This tutorial follows a small two-helix binder, 71 residues long, as it is changed step by step against odorant-binding protein OBP39 from Tortricidae, a family of moths. Every structure and every outcome here is a structure prediction model's opinion of the interface; nothing has been measured in a lab.

Target sequence: MVPKDILALFVFVIPQIYAGDEDDITSCLELFKPEEIEQNCCEPMKMLHKEDFESCKTADGEWECENAKCLLGKAGILSGDSLDEKKTTEMLDKTKEKHPDTNAMADRVKSECLGGKYEDYPPKESCPLIRFQICSYLNALVECDKWKDSDQCKKLSSHAKTCKSVLDNLKE

Starting binder: NNEEIEQIEKLIKKAEELKKKIEKQIKDLEKEEDHYFQLPIIKFFLRVVKKKLKKLKKIKKKLKKKIKKKQ

In silico complex, binder last:
């Protein structure tokens, strides 16, 4: 007969930790608020996101696989309908040469997203290109070293690290 | 065992509050003209919270059955 006191203690500890993840999820939700705020807060990020989103969005405002394909195709990092990791690496390396303040961000995207790792990012029902956008956005922000000097942007830097931890624990 | 049920109910309440917060964020994002790749990830978090609620309610049901069996 297994002692129920040990199981009950473990069950109480596990749900308490799980409840703490809800506060972490709330912090992560702040990272994905209106795009103009997040894109403006990390100054070197502008060199990694030069694509014209307006030409790739649809009239209904939804962002689906075709929208991601349009955007990443314009960036020159696709082979057919799929991400080309060699072209992506070449683009990141060129960015680092021209904009050395993106070195840490580009290196993290290479190490944390390439090698097929972006395919582990949620949501699984979204195509791999959208998952790459999520992976690269989050991992670039984690290594941002030049945040705009505002209370809002200072909060975003801590949200990026928290959100990375949340997503690492919630990969589907 | 009644203490365990009260703890699970507390966790369920917290998850319900988070679910409402995420649903509001989705509603607000859908009013914006430009909600690019953010909407898929926010909807993912909603599904995560919904799955957590389902599991917590299942655990609560199992605990109630265990207490009735001992009676």
């Amino acid at each position: 007969m297994v002692p129920k006191d040990i199981l009950a203690l473990f069950v109480f500890v596990i749900p308490q930790i799980y409840a703490g993840d809800e506060d972490d999820i709330t912090s992560c939700l702040e990272l994905f608020k209106p795009e103009e705020i997040e894109q403006n807060c990390c100054e070197p990020m502008k060199m990694l996101h030069k694509e014209d989103f307006e030409s790739c969005k649809t009239a209904d405002g939804e962002w689906e696989c075709e929208n991601a394909k349009c955007l990443l195709g314009k960036a020159g990092i696709l082979s057919g309908d799929s991400l080309d990791e060699k072209k992506t690496t070449e683009m990141l390396d060129k960015t680092k040469e021209k904009h050395p303040d993106t070195n840490a961000m580009a290196d993290r995207v290479k190490s944390e997203c390439l090698g097929g790792k972006y395919e582990d990012y949620p949501p699984k029902e979204s195509c791999p290109l959208i998952r790459f956008q999520i992976c690269s956005y989050l991992n670039a922000l984690v290594e941002c070293d030049k945040w705009k000097d505002s209370d809002q942007c200072k909060k975003l830097s801590s949200h990026a690290k928290t959100c990375k931890s949340v997503l690492d624990n919630l990969k589907e | 065992n009644n203490e365990e049920i009260e703890q699970i109910e507390k966790l369920i309440k917290k998850a319900e509050e988070l679910k409402k917060k995420i649903e509001k964020q989705i509603k607000d994002l859908e009013k914006e003209e430009d909600h690019y790749f953010q909407l898929p990830i926010i909807k993912f978090f909603l599904r995560v919270v919904k799955k957590k609620l389902k599991k917590l309610k299942k655990i609560k049901k199992k605990l109630k059955k265990k207490i009735k069996k001992k009676q």

In the modelled complex, the binder's helix 1 lies along the target's helical stretch from P15 to L29, with L11, L18 and I22 facing it. A short loop (D34 to F37) reaches the target's F32, W63 and Y137. Helix 2 then runs back, setting I41, F44 and F45 against the target's P122, P123, I134 and L167, while charged residues such as R47 and K52 pair with target acids. This design is the first parent. A mutant that outperforms the parent in silico replaces it; otherwise the parent stays.

The first mutant carries K52R, midway along helix 2. It outperforms the parent in silico and becomes the new parent. K52 packs on the target's Y18 and forms a salt bridge with its E22; R52 keeps the Y18 contact but not the bridge, while the binder's L56 now also reaches Y18. Arginine's larger side chain may suit the aromatic Y18, though the contacts alone don't settle why it does better.

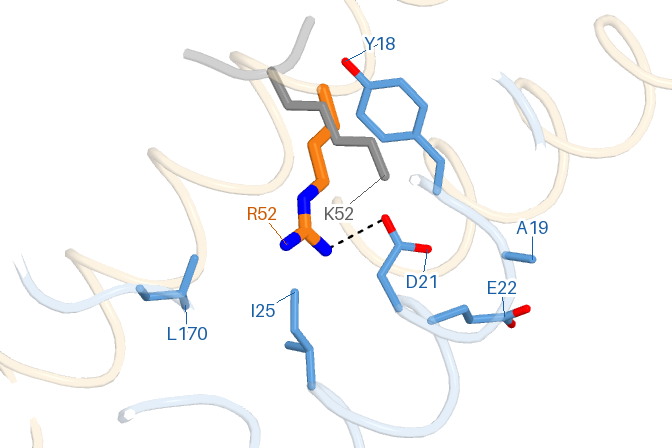
Close-up of K52R, with the old side chain in gray, the new one in orange and target residues including Y18, D21 and E22 in blue. Each close-up shows one of several predicted models, with close polar atoms joined by dashes; only those that persist from model to model count as bonds in the text.

Next comes F44L, on helix 2. This mutant underperforms in silico, so the parent stays. F44 packs on the target's P122, P123 and L170; L44 holds the two prolines and loses L170. The smaller, non-aromatic side chain probably covers less of this greasy surface. A new salt bridge between the binder's K43 and the target's E62 doesn't make up for it.

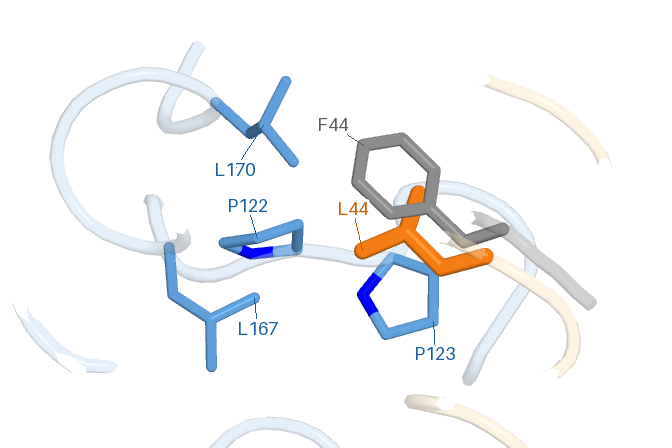
Close-up of F44L beside the target's P122, P123, L167 and L170.

L11M changes a helix 1 residue. In silico the mutant draws level with the parent, which is kept. L11 has no lasting contact in this parent, whereas M11 packs on the target's I14, P15 and Y18. Both side chains are hydrophobic and similar in size, which may be why the swap matters so little, even with contacts gained.

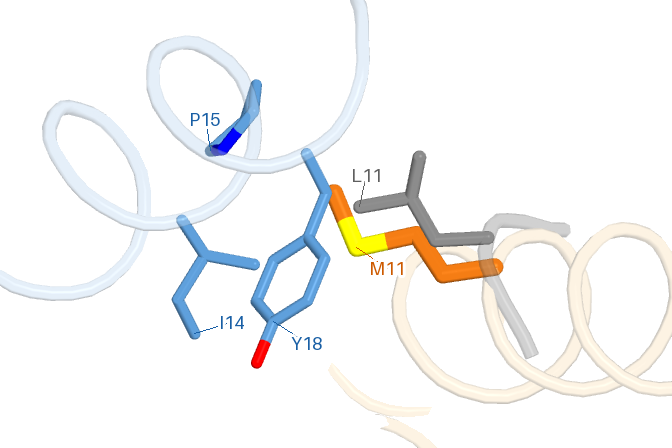
Close-up of L11M near the target's I14, P15 and Y18.

Q38P sits where the loop meets helix 2. The mutant outperforms the parent in silico and takes its place. Q38 packs on the target's F32 and I37; P38 keeps F32 and trades I37 for P34. A nonpolar residue plausibly suits these neighbors better than a polar one. Elsewhere the picture is mixed: the binder's Q25 gains a hydrogen bond to the backbone of F32, while D34 loses its salt bridge with the target's K57.

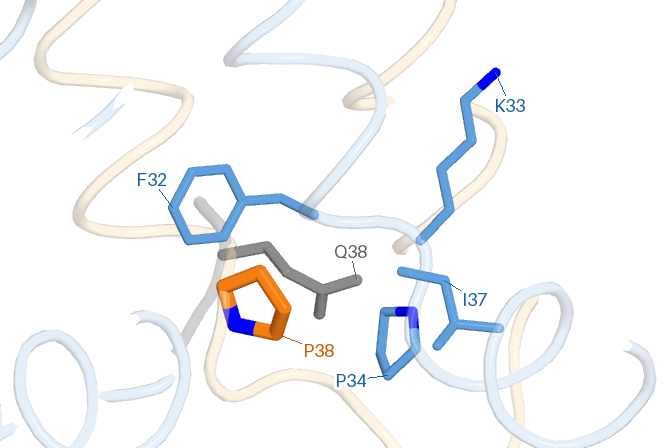
Close-up of Q38P among the target's F32, K33, P34 and I37.

K62I lies far along helix 2. It neither outperforms nor underperforms the parent in silico, and the parent stays. K62 has no lasting partner, and I62 only grazes the target's L7. With so little touched before or after, an even result is unsurprising.

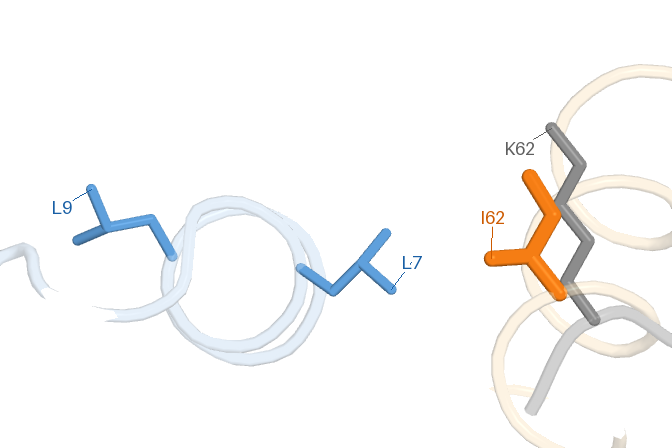
Close-up of K62I near the target's L7 and L9.

The following mutant combines D34E in the loop with R47E and K70Y on helix 2. Together they underperform in silico, and the parent is retained. D34 sits near the target's acidic E35 and E54, and E34 has no lasting contact. R47 gives up its salt bridge with the target's E125 on becoming E47, while Y70 gains packing on P3. The binder's Q25 also loses its hydrogen bond to the backbone of F32. Nothing here separates the three mutations, so the blame can't be assigned.

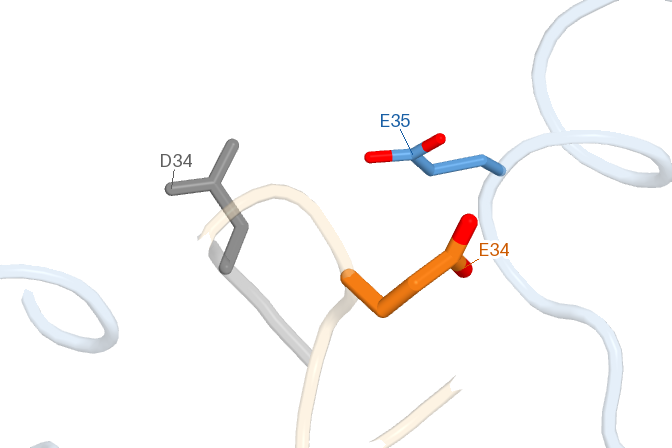
Close-up of D34E near the target's E35, with the old binder laid onto the new pose.

E4I on helix 1 joins V48Y and L56M on helix 2 in another triple mutant. In silico it performs about as well as the parent, which carries on. I4 loses E4's packing on the target's F10. Y48 turns V48's light touch on L170 into firm packing on I25 and L170, plus a hydrogen bond to D21. M56 packs on I17 just as L56 does. Gains and losses may offset each other, but the trial can't show that.

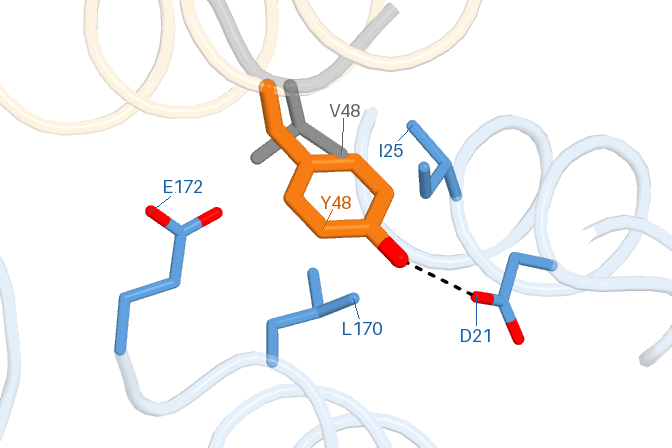
Close-up of V48Y facing the target's D21, I25, L170 and E172.

Then L11E on helix 1, E32S in the loop and F45L on helix 2 are made together. The mutant underperforms in silico, leaving the parent in place. E11 still packs on the target's Y18 but brings a negative charge close to E22. S32 drops E32's contact with E35, a pair of like charges. F45 packs on I25, C28, L29, F32, L167 and L170, and L45 keeps only I25. That last loss is the broadest, yet no variant tests it alone.

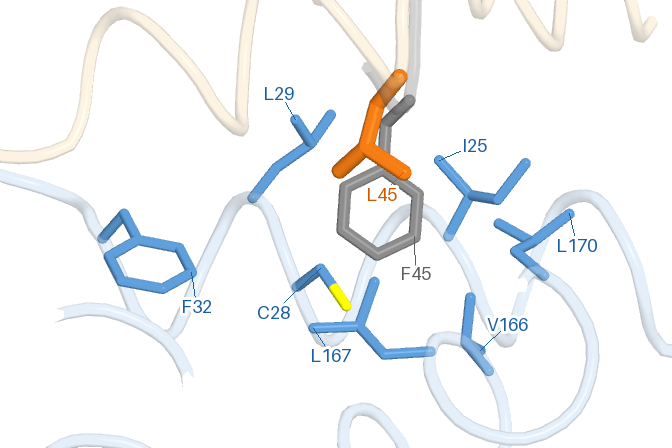
Close-up of F45L against the target's I25, C28, L29, F32, V166, L167 and L170.

F37L alters the tip of the loop. The mutant underperforms by a wide margin in silico, and the parent stands. F37 packs on the target's P34, M45, W63, Q133 and Y137; L37 keeps Q133 and Y137, picks up I134 and loses the other three. Leucine is smaller and has no ring, so it probably fills this partly aromatic pocket poorly. Neighboring binder residues H35, Y36 and P38 each lose a contact too.

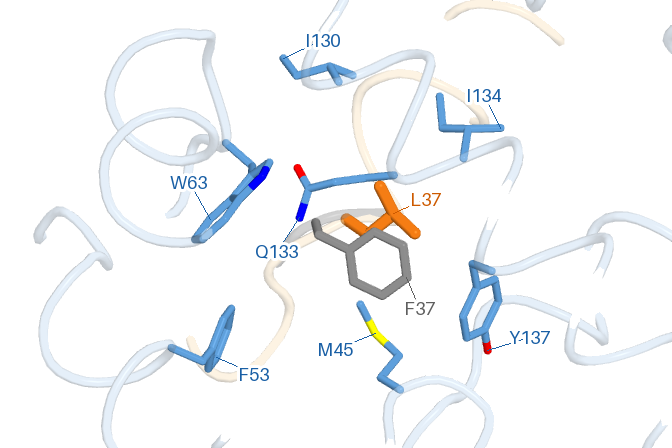
Close-up of F37L among target residues including M45, F53, W63, Q133 and Y137.

K62Y returns to the far part of helix 2. The mutant matches the parent in silico, so the parent remains. K62 touches nothing lastingly, while Y62 forms a hydrogen bond with the target's D5 and packs on L9. As with K62I, whatever is gained near this end of the target seems to count for little.

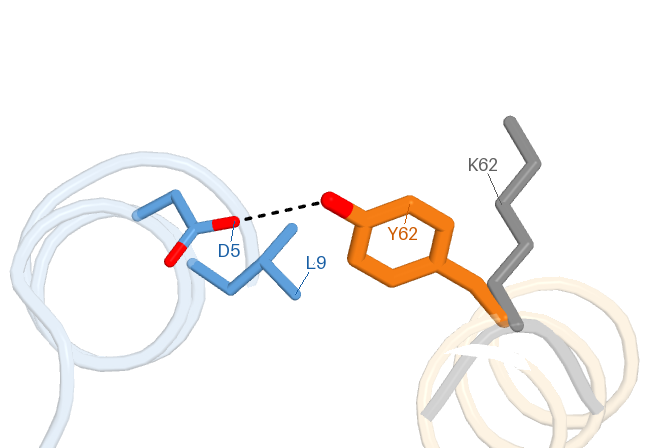
Close-up of K62Y near the target's D5 and L9.

L39Y is near the start of helix 2. In silico there is little to choose between mutant and parent, and the parent is kept. L39 brushes the target's G61 and E62; Y39 packs on E62 and forms a hydrogen bond with it. Meanwhile the binder's K43 loses its own salt bridge with E62, so one polar contact may simply be standing in for another.

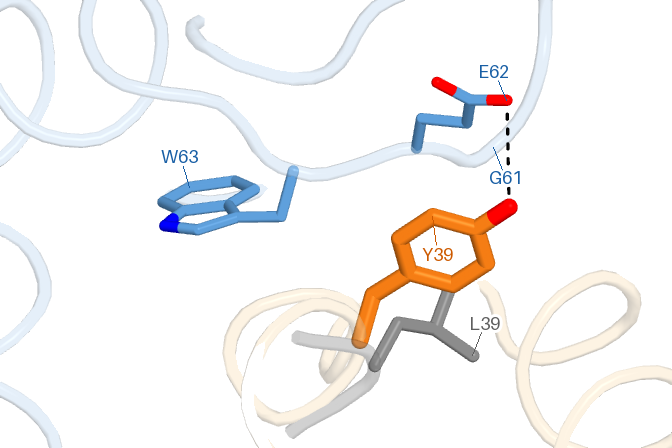
Close-up of L39Y by the target's G61, E62 and W63.

K14R swaps one positive residue for another on helix 1. The mutant and the parent are on a par in silico, and the parent holds. K14 lightly touches the target's E22 and D23, while R14 packs on A19 and forms a salt bridge with D23. The charge is the same in both, which may explain the small effect.

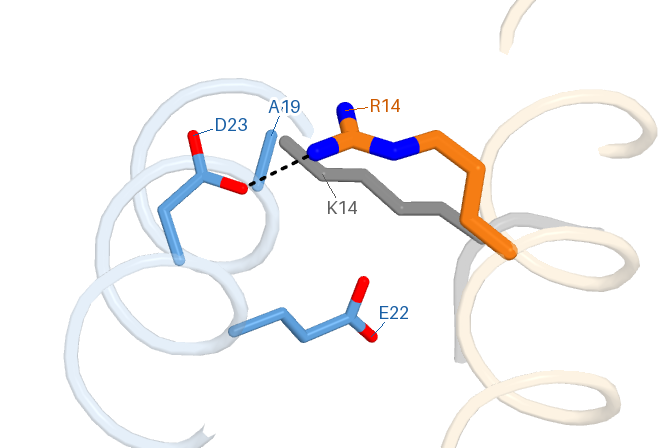
Close-up of K14R near the target's A19, E22 and D23.

P40V replaces a proline early in helix 2. In silico this mutant falls far behind the parent, which stays. P40 packs on the target's W63 and I130, and V40 keeps only W63. Both residues are nonpolar, and losing one contact hardly accounts for so large a drop, so the contacts leave much of it unexplained.

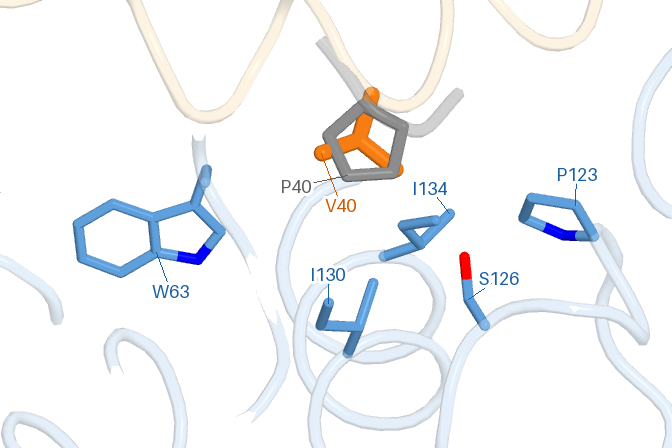
Close-up of P40V near the target's W63, P123, S126, I130 and I134.

K43N is on helix 2, facing the target's E62. The mutant underperforms heavily in silico, and the parent is carried forward. K43 forms a salt bridge with E62; N43, which has no charge, has no lasting contact. Losing the positive charge beside an acid is a likely part of the cause, but L39Y also lost this bridge without harm, so it can't be the whole story. The binder's Q25 loses its hydrogen bond to the backbone of F32 as well.

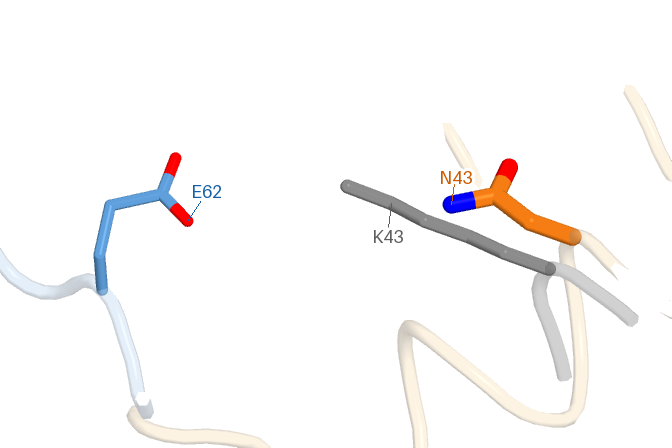
Close-up of K43N facing the target's E62.

Y36I in the loop is combined with R47E and V48I on helix 2. This mutant is roughly equal to the parent in silico, so the parent continues. Y36 packs on the target's K57, G61 and W63, and I36 loses only K57. E47 gives up the salt bridge with E125. I48 packs on L170, which V48 merely brushes. The set is tolerated as a whole, but its separate effects stay hidden.

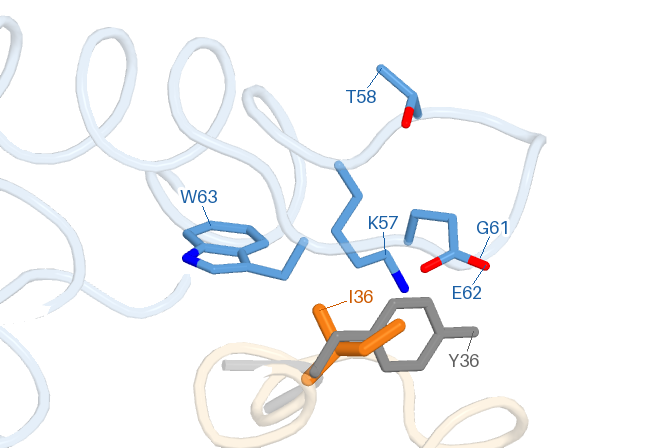
Close-up of Y36I by the target's K57, T58, G61, E62 and W63.

P40E, R47K and K70R all fall on helix 2. Together they underperform in silico, and the parent survives. E40 leaves the target's W63 and I130 for P123. K47 preserves the salt bridge with E125, and R70 only skims M1, V2 and P3. The binder's P38 picks up W63 and I130, but Q25 loses its hydrogen bond to the backbone of F32. A charged residue in place of P40 looks ill-suited to nonpolar neighbors, though its share of the result is untested.

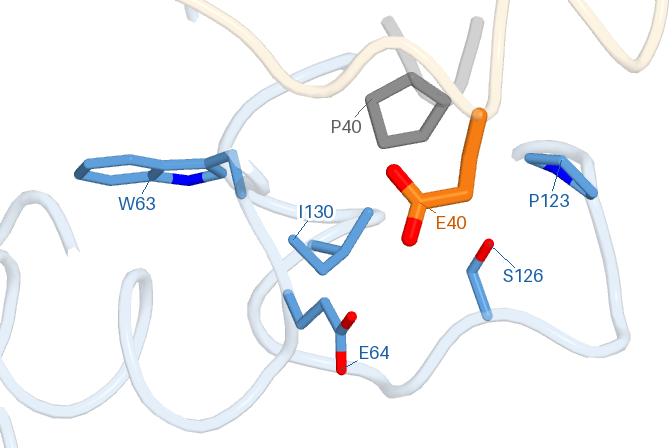
Close-up of P40E near the target's W63, E64, P123, S126 and I130.

K14H on helix 1, E32Y in the loop and L56I on helix 2 form the next combination. It underperforms the parent in silico and is set aside. H14 touches only the target's E22, lightly. Y32 exchanges E35 for P34, and I56 loses L56's packing on I17. The backbone of the binder's E33 also loses its hydrogen bond to K57. Several small losses coincide, and none can be singled out.

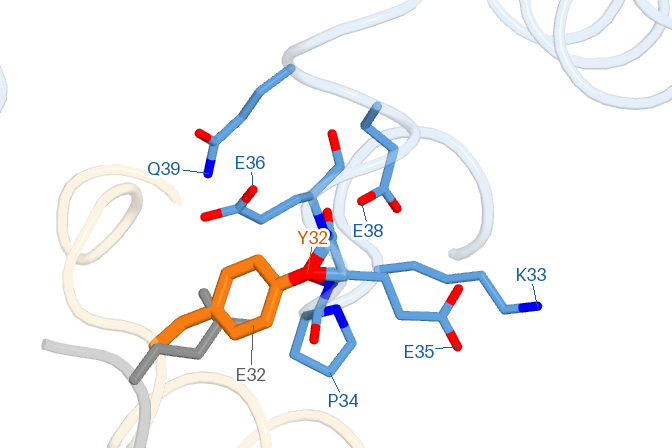
Close-up of E32Y near target residues including P34, E35 and E38.

E4W and A15Y on helix 1 are paired with R47K on helix 2. The mutant outperforms the parent in silico and becomes the new parent. E4 packs on the target's F10, while W4 packs on F12, P15 and Q16. A15 barely meets E22, but Y15 packs on Y18 and E22, and its side chain forms a hydrogen bond to the backbone of Y18. K47 keeps the salt bridge with E125. The two large aromatics plausibly suit this mostly nonpolar stretch, but the three mutations are never tested apart.

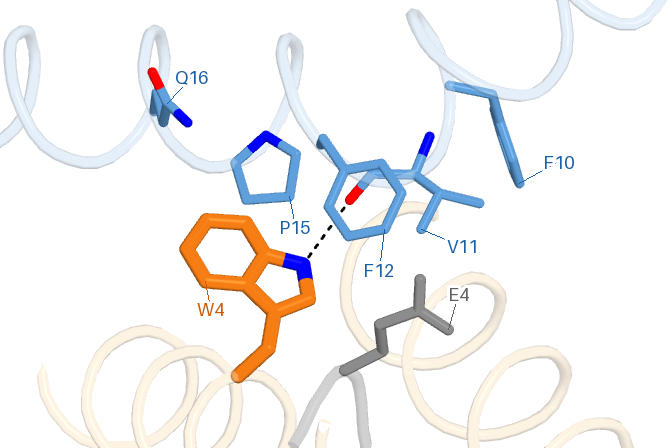
Close-up of E4W against the target's F10, V11, F12, P15 and Q16.

This mutant is the overall best. It carries E4W, A15Y, Q38P, R47K and K52R, and in silico it outperforms the starting design by a wide margin.

Final binder: NNEWIEQIEKLIKKYEELKKKIEKQIKDLEKEEDHYFPLPIIKFFLKVVKKRLKKLKKIKKKLKKKIKKKQ

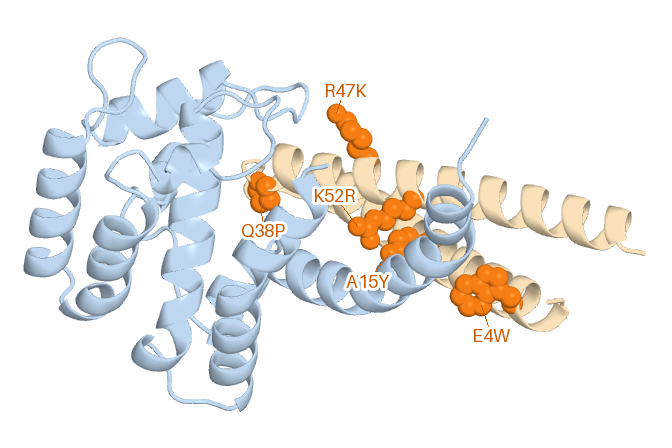
The whole final complex, with the target in pale blue, the binder in pale orange and the side chains that differ from the start as orange spheres.

What does this target want from a binder? The predictions favor a large aromatic at binder position 37, among the target's P34, W63 and Y137, and another at 44, over P122, P123 and L170; leucine does worse at both. Phenylalanine at 45 has the broadest greasy contact, though its replacement was tried only in company. Proline is favored at 38 over glutamine, and at 40 over valine, by a wide margin.

Charge matters in places. Position 43 favors lysine, facing E62, over neutral asparagine. Position 52 favors arginine over lysine, near Y18 and the acids D21 and E22. At 47, a positive residue can pair with E125, but the evidence is weak: glutamate there appears in one worse mutant and one even one. On helix 1, tryptophan at 4 and tyrosine at 15 look promising against F12, P15 and Y18, with their separate value unknown.

The predictions advise against shrinking the aromatics at 37 and 44, or removing the charge at 43. They also warn against counting contacts as progress: L11M, K14R, L39Y and K62Y all add some, and none outperforms its parent.